User: The target is a DUF5082 domain-containing protein from Streptococcus: MGKAALQADLNRCLGKLSEVNGKLGKLRTALSNLQGVSTAIEYVLVSPENIKSSYHLAGHPYDEEAQTEKNTVDKTVEKYDEYKQNMISRLSSKISSLESEAASLRSGINMLSQAIARAKED

The starting nanobody, numbered sequentially along its chain, is: EVQLVESGGGLVQPGGSLRLSCAASGFTFSEDYMSWVRQAPGKGLEWVATITNDGRVTDYVDSVQGRFTISRDNAKKSLYLQMNSLRAEDTAVYYCARFAVGPGVRYDDLYKRGQGTLVTVSS

Predicted structure:
């Protein structure tokens, strides 16, 4: 293979590596941002004891309402955590695939550079 | 269409050897660089080795250098990976991958993998 053809292949590899590295940068930033997102929700409930004391209420309907509200918030936080972890997994998988492609491109670039150094001029 | 079919995987003891094969079709095999990549259980893809279109230059990830040998037969449109001195950490699904940087490549799938072949290194 002549030197000019090898140089064209090298230029193509360099362009593809730049594209892959750009995607990796964006995905790594997205992953870092996602991992920094808090799914903790502070929910300040008026204590059922405080409400009972203040209003002199009898029976359980208010206690049940407060507990149901807390359970709903807890389930919502759990779902956010599940979505977050699922997204982390999918981003990490895509990043790994691109890292493998980048390593193959760098290997090809090294090989082409060596071949160009030994090639005859077209 | 590009097709890559890996074979030769199996169960082997540590210290043993296996030879993987990849049959290629649907593209001009002799114009493309080829690679092996692998995926260990629960891990991401790892690049293993690359070989130039004419077979004269090879490169390997450090963890397999000196133990694995990539080769090709352009007349048979086949890629090979000779794996010697196998270790438990070599356990993975191995994929043949087209690294399409040669002249005349027109397909948008420049990095295409086959279905893979499982290598298990265990006593």
């Amino acid at each position: 293979m002549g030197k000019a053809a090898l140089q064209a292949d090298l230029n193509r590899c360099l362009g593809k590596l730049s594209e892959v590295n750009g995607k990796l940068g964006k995905l790594r930033t997205a992953l870092s941002n996602l991992q920094g997102v808090s799914t903790a929700i502070e929910y300040v409930l008026v204590s059922p004891e405080n409400i009972k004391s203040s209003y002199h209420l009898a029976g359980h309907p208010y206690d049940e309402e407060a507990q149901t509200e807390k359970n709903t918030v807890d389930k919502t936080v759990e779902k956010y955590d599940e979505y977050k972890q699922n997204m982390i997994s999918r981003l990490s998988s895509k990043i790994s695939s691109l890292e493998s492609e980048a390593a193959s491109l760098r290997s090809g670039i090294n090989m082409l550079s060596q071949a160009i150094a030994r090639a005859k001029e077209d | 269409e590009v097709q890559l079919v890996e074979s030769g995987g199996g169960l082997v003891q540590p210290g043993g050897s296996l030879r993987l094969s990849c049959a290629a079709s649907g593209f001009t095999f002799s114009e493309d660089y080829m690679s092996w990549v692998r995926q260990a259980p629960g891990k991401g893809l790892e690049w293993v080795a690359t070989i130039t279109n004419d077979g004269r230059v090879t490169d390997y990830v450090d963890s397999v250098q000196g133990r694995f040998t990539i080769s090709r037969d352009n007349a048979k449109k086949s890629l090979y990976l000779q794996m010697n001195s196998l270790r438990a950490e070599d356990t993975a699904v191995y994929y043949c991958a087209r690294f399409a940087v040669g002249p005349g490549v027109r397909y948008d799938d420049l990095y295409k993998r086959g279905q893979g072949t499982l290598v298990t290194v265990s006593s």

Expert: All structures and binding outcomes here are computed predictions, and none is an experimental measurement.

User: The first variant changes the binder's Y to K at position 33, F to W at 99 and G to N at 102. Y33 in CDR1 rests on target G108, M111 and L112. In CDR3, F99 meets target C13, S104, L105 and G108, and G102 makes a backbone hydrogen bond to target R12. Is it worth synthesizing for tighter binding?

Expert: No, it is predicted to bind worse. It has no reliable placement on the target, so contacts cannot show which change is responsible.

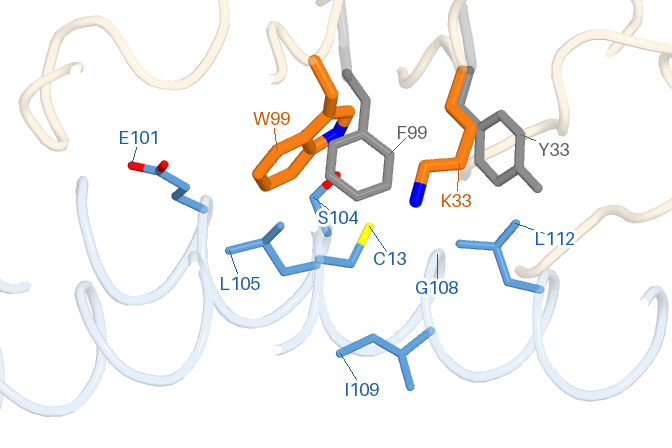
F to W at 99 and Y to K at 33 are overlaid on the earlier pose, with old side chains gray, new ones orange and target residues, including C13, L105 and L112, blue. Here and below, any dashes link polar atoms that lie close in one sampled model; only those that persist from model to model count as bonds in the text.

User: What is the expected outcome of Y to L at position 33, V to I at 57 and L to G at 110? V57 in CDR2 shares target M111 with Y33, and L110 in CDR3 touches target K16.

Expert: Probably unchanged binding, so the start remains the current lead. L33 keeps only target G108 and G110 has no stable contact, while I57 reaches target M111 and A115. Gains may offset losses.

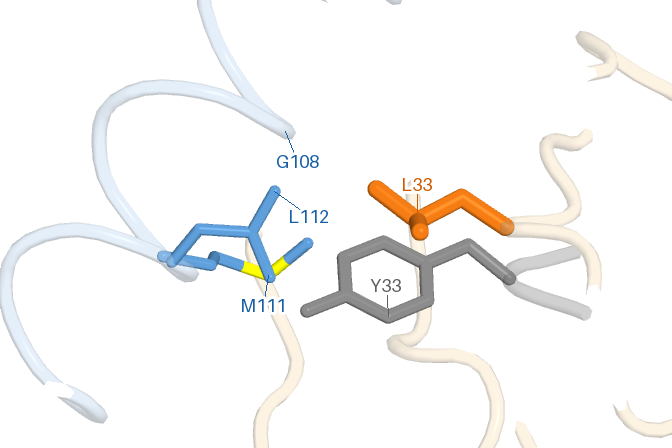
Y to L at 33 is shown beside target G108, M111 and L112.

User: Is binding better after V to Y at position 57, where valine touches target M111?

Expert: Not better; it is predicted to be unchanged. Tyrosine keeps that contact and hydrogen bonds to target R118, perhaps gaining little because water serves arginine just as well.

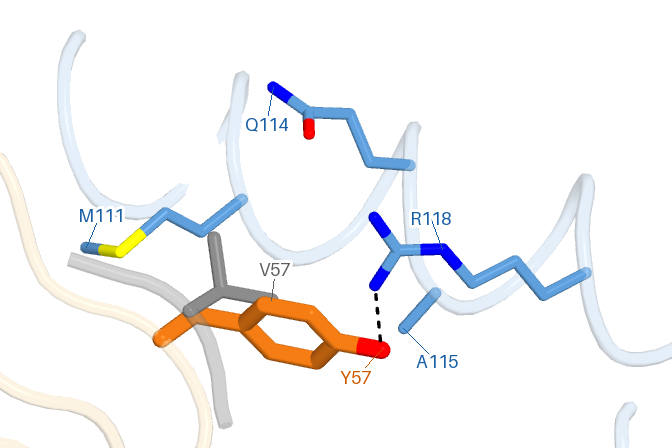
V to Y at 57 is shown with target M111, A115 and R118.

User: Take Y to E at position 33, V to I at 57 and F to L at 99, whose old side chains cover the target helix from S104 to L112. Is this a poorer binder than the current lead?

Expert: Yes, it is predicted to be poorer, with no dependable pose. A charged glutamate may be ill suited to the nonpolar patch at target M111 and L112, though its effect is not isolated.

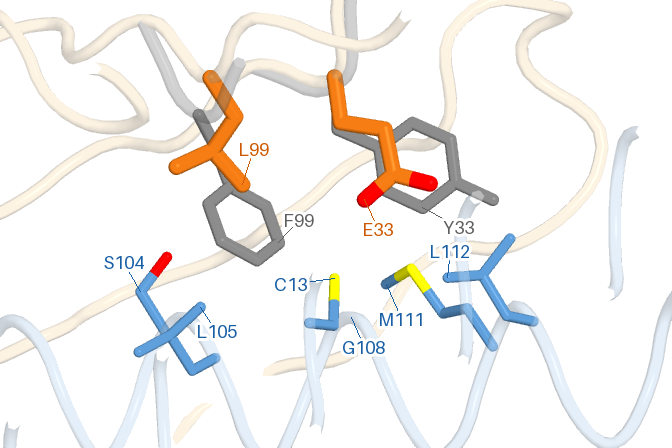
F to L at 99 and Y to E at 33 are overlaid on the earlier pose near target L105, G108 and M111.

User: T52 in CDR2 lies against target M111. Does T to V at position 52 make the binder weaker?

Expert: No, predicted binding is unchanged, and the current lead stays. Valine, similar in shape to threonine, makes the same contact.

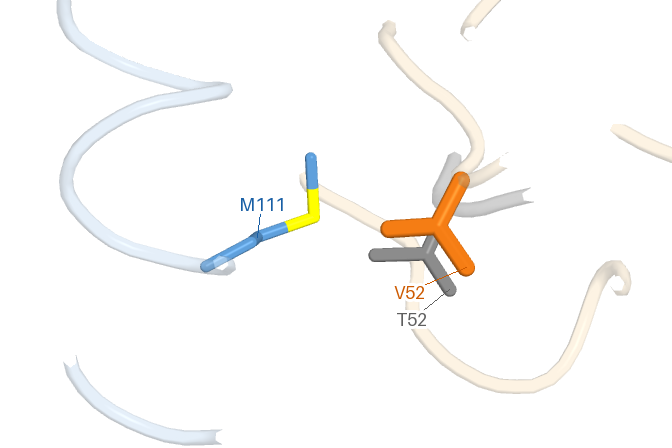
T to V at 52 is shown next to target M111.

User: Is Y to R at position 33 alone worth synthesizing? It replaces the ring on target G108, M111 and L112.

Expert: No, it is expected to bind worse. No convincing pose emerges. Glycine leaves a flat spot on a helix, which probably suits a ring better than a flexible, charged chain.

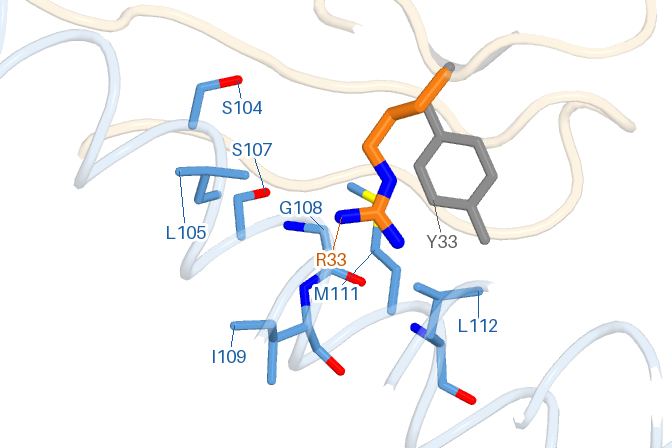
Y to R at 33 is overlaid on the earlier pose by target G108, M111 and L112.

User: What is the expected outcome of Y to S at position 33, S to T at 35 and N to F at 53? Y33 covers the target's G108 patch, while S35 and N53 only graze target S104 and M1, respectively.

Expert: Probably diminished binding. The placement is uncertain, and losing the ring is a plausible cause, but the other changes may contribute.

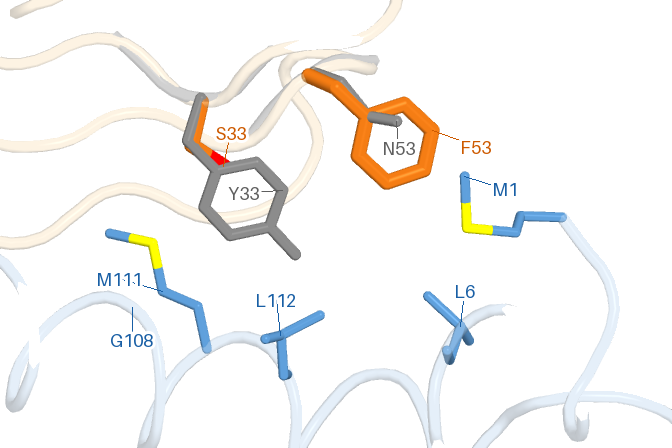
Y to S at 33 and N to F at 53 are overlaid on the earlier pose near target M1, G108 and M111.

User: Is binding better after Y to V at position 33, which offers that same patch a small nonpolar side chain?

Expert: No, it is predicted to be worse, again without a trustworthy pose. Nonpolar character alone seems insufficient, and valine may be too short to cover the patch.

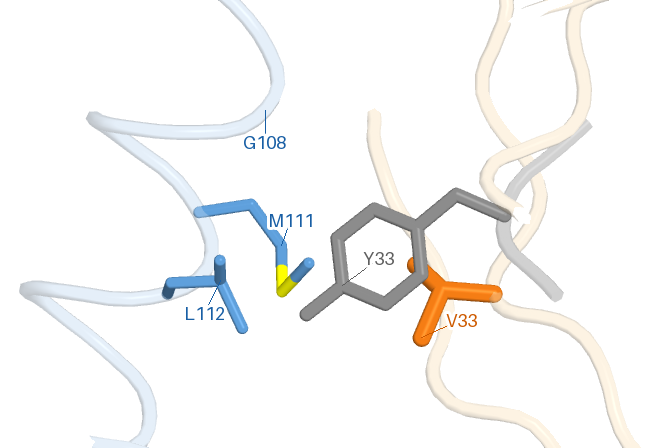
Y to V at 33 is shown with target G108, M111 and L112.

User: Consider F to L at position 99, G to R at 102 and Y to E at 107. F99 touches target C13, S104, L105 and G108, G102 bonds to target R12, and Y107 has no lasting contact. Is this a poorer binder than the current lead?

Expert: No, it is predicted to be far better and becomes the current lead. L99 touches target S104 and L105, and R102 keeps the backbone bond. E107 adds a backbone hydrogen bond to target K16, despite lying near the like charge of target E19. CDR3 may sit more comfortably, but no single change can take the credit.

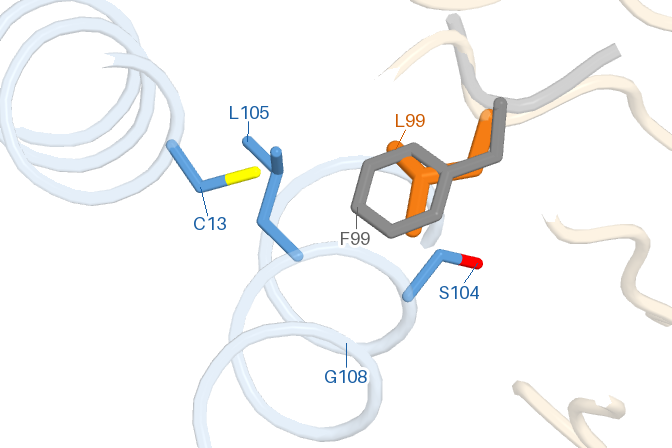
F to L at 99 is shown among target C13, S104, L105 and G108.

User: Does combining S to D at position 35, T to N at 50 and V to F at 101 weaken binding? S35 skims target S104, T50 hydrogen bonds to target S107 and touches M111, and V101 meets target R12 and C13.

Expert: Yes, predicted binding is weaker. D35 and N50 both hydrogen bond to target S104, and F101 adds target D9 and L105. However, position 50 loses its bond to S107, binder L99 loses target L105, and binder Y111 loses a bond to target S100. The new contacts may displace more useful ones.

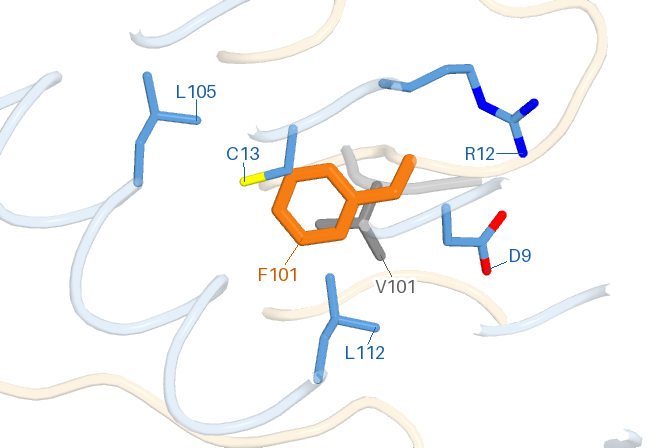
V to F at 101 is shown with target D9, R12, C13 and L105.

User: Is T to N at position 52, where threonine leans on target M111, worth synthesizing for tighter binding?

Expert: Yes, likely worth it: predicted binding improves, making this the current lead. N52 only brushes M111 and binder Y111 loses its bond to target S100, but binder A100 gains a backbone hydrogen bond to target R12. The benefit may be indirect, through a shift in CDR3.

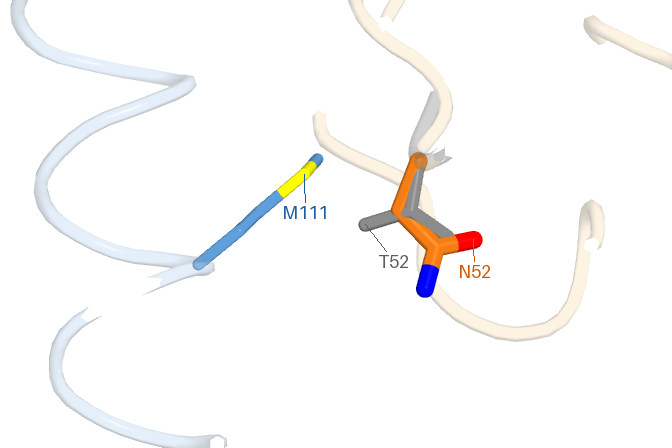
T to N at 52 is shown beside target M111.

User: What is the expected outcome of L to F at position 99, P to D at 103 and E to Y at 107? L99 touches target L105, P103 grazes target D9 and R12, and E107 lies near target E19.

Expert: Probably greatly diminished binding. F99 meets target S104 and L105, D103 hardly reaches R12, and Y107 has no consistent partner. Binder A100 and R102 both lose their backbone bonds to R12. Restoring the two aromatic residues, removing the rigid proline, or both may unsettle the loop.

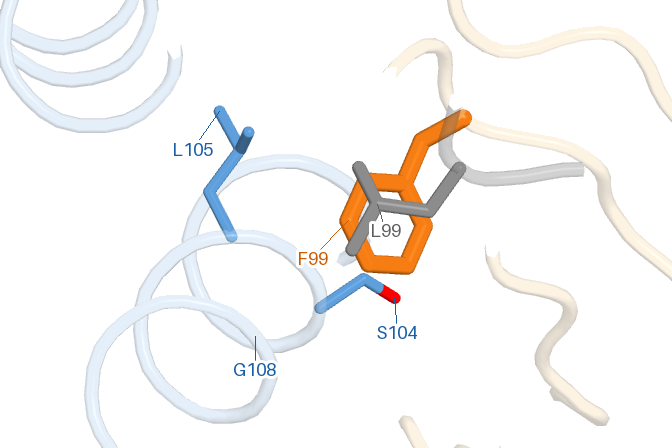
L to F at 99 is shown with target S104, L105 and G108.

User: Binder D108 makes no stable target contact. Is binding better after D to S at position 108, or not?

Expert: Better, yes, by prediction, and this becomes the current lead. S108 lightly touches target K16, while binder R102 gains contact with target D9 and binder L110 with target C13. Removing a charge next to binder E107 may help the loop settle.

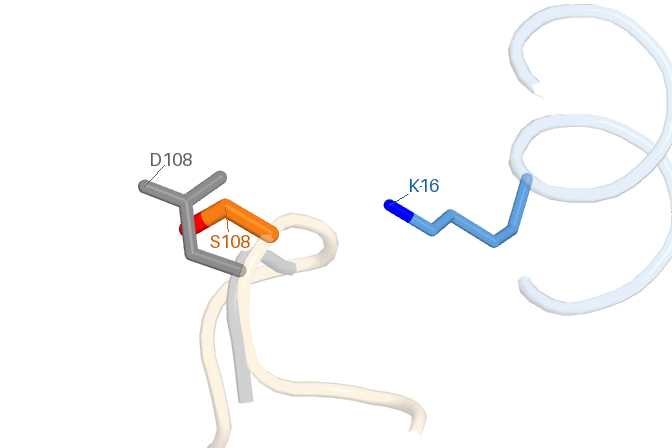
D to S at 108 is shown near target K16.

User: Take Y to I at position 33, V to M at 101 and R to K at 106. Y33 covers target G108, M111 and L112, V101 meets target R12 and C13, and R106 skims R12. Is this a poorer binder than the current lead?

Expert: Yes, it is predicted to be far poorer. I33 retains only G108, M101 adds target D9, and K106 has no persistent contact. Binder A100 loses its bond to R12, and binder R102 leaves target M1 and D9. Losses in both loops probably add up.

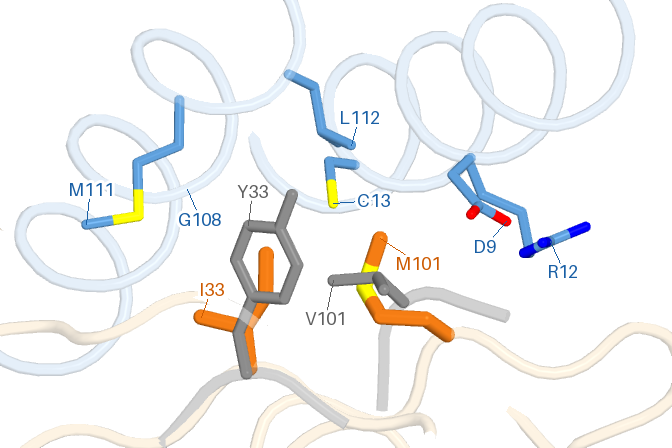
V to M at 101 and Y to I at 33 are shown with target D9, R12, C13, G108 and M111.

User: Binder Y111 rests on target E101 and S104. Does Y to W at position 111 make the binder weaker?

Expert: Yes, weaker as modelled. Tryptophan adds target S100, but binder A100 and V105 lose their backbone bonds to target R12, and binder L110 loses target C13. The larger ring may push CDR3 out of position.

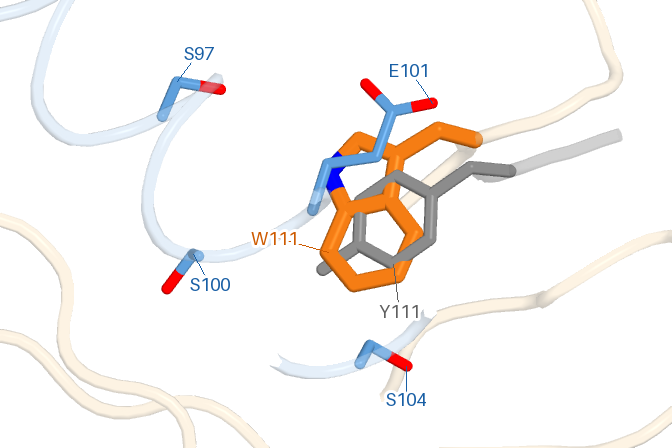
Y to W at 111 is shown beside target S97, S100, E101 and S104.

User: Which design ranks best overall?

Expert: The one carrying T to N at 52, F to L at 99, G to R at 102, Y to E at 107 and D to S at 108. Its interface is confidently modelled, and it is predicted to bind far better than the start: EVQLVESGGGLVQPGGSLRLSCAASGFTFSEDYMSWVRQAPGKGLEWVATINNDGRVTDYVDSVQGRFTISRDNAKKSLYLQMNSLRAEDTAVYYCARLAVRPGVRESDLYKRGQGTLVTVSS

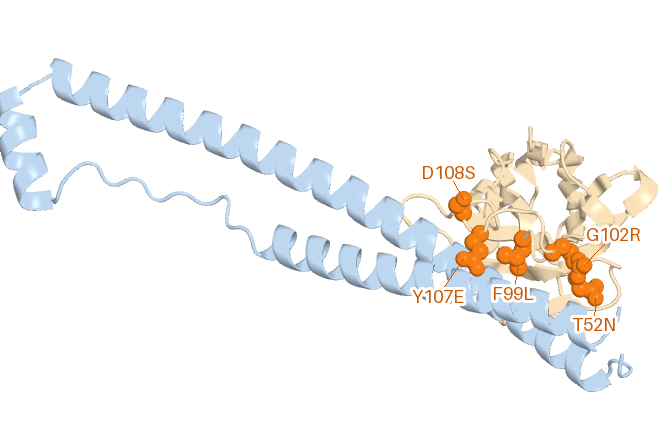
The whole complex is shown with the target pale blue, the binder pale orange and side chains that differ from the start as orange spheres.

User: What does this target want from a binder?

Expert: The predictions favor tyrosine at binder position 33, covering target G108, M111 and L112. Along the same helix, they place the binder's nonpolar L45, W47 and V57, with polar T50 and D59 hydrogen bonding to target S107.

They also favor a CDR3 whose backbone bonds to target R12 from positions 100, 101, 102 and 105, with aliphatic V101 and L110 against target C13. Binder L99, R102 and E107 are favored as a set, with R102 forming a salt bridge to target D9. Neutral polar residues, asparagine at 52 and serine at 108, seem to help indirectly.

They argue against charged or small side chains at 33, tryptophan at 111, and extra contacts that come at the cost of the loop's bonds to target R12.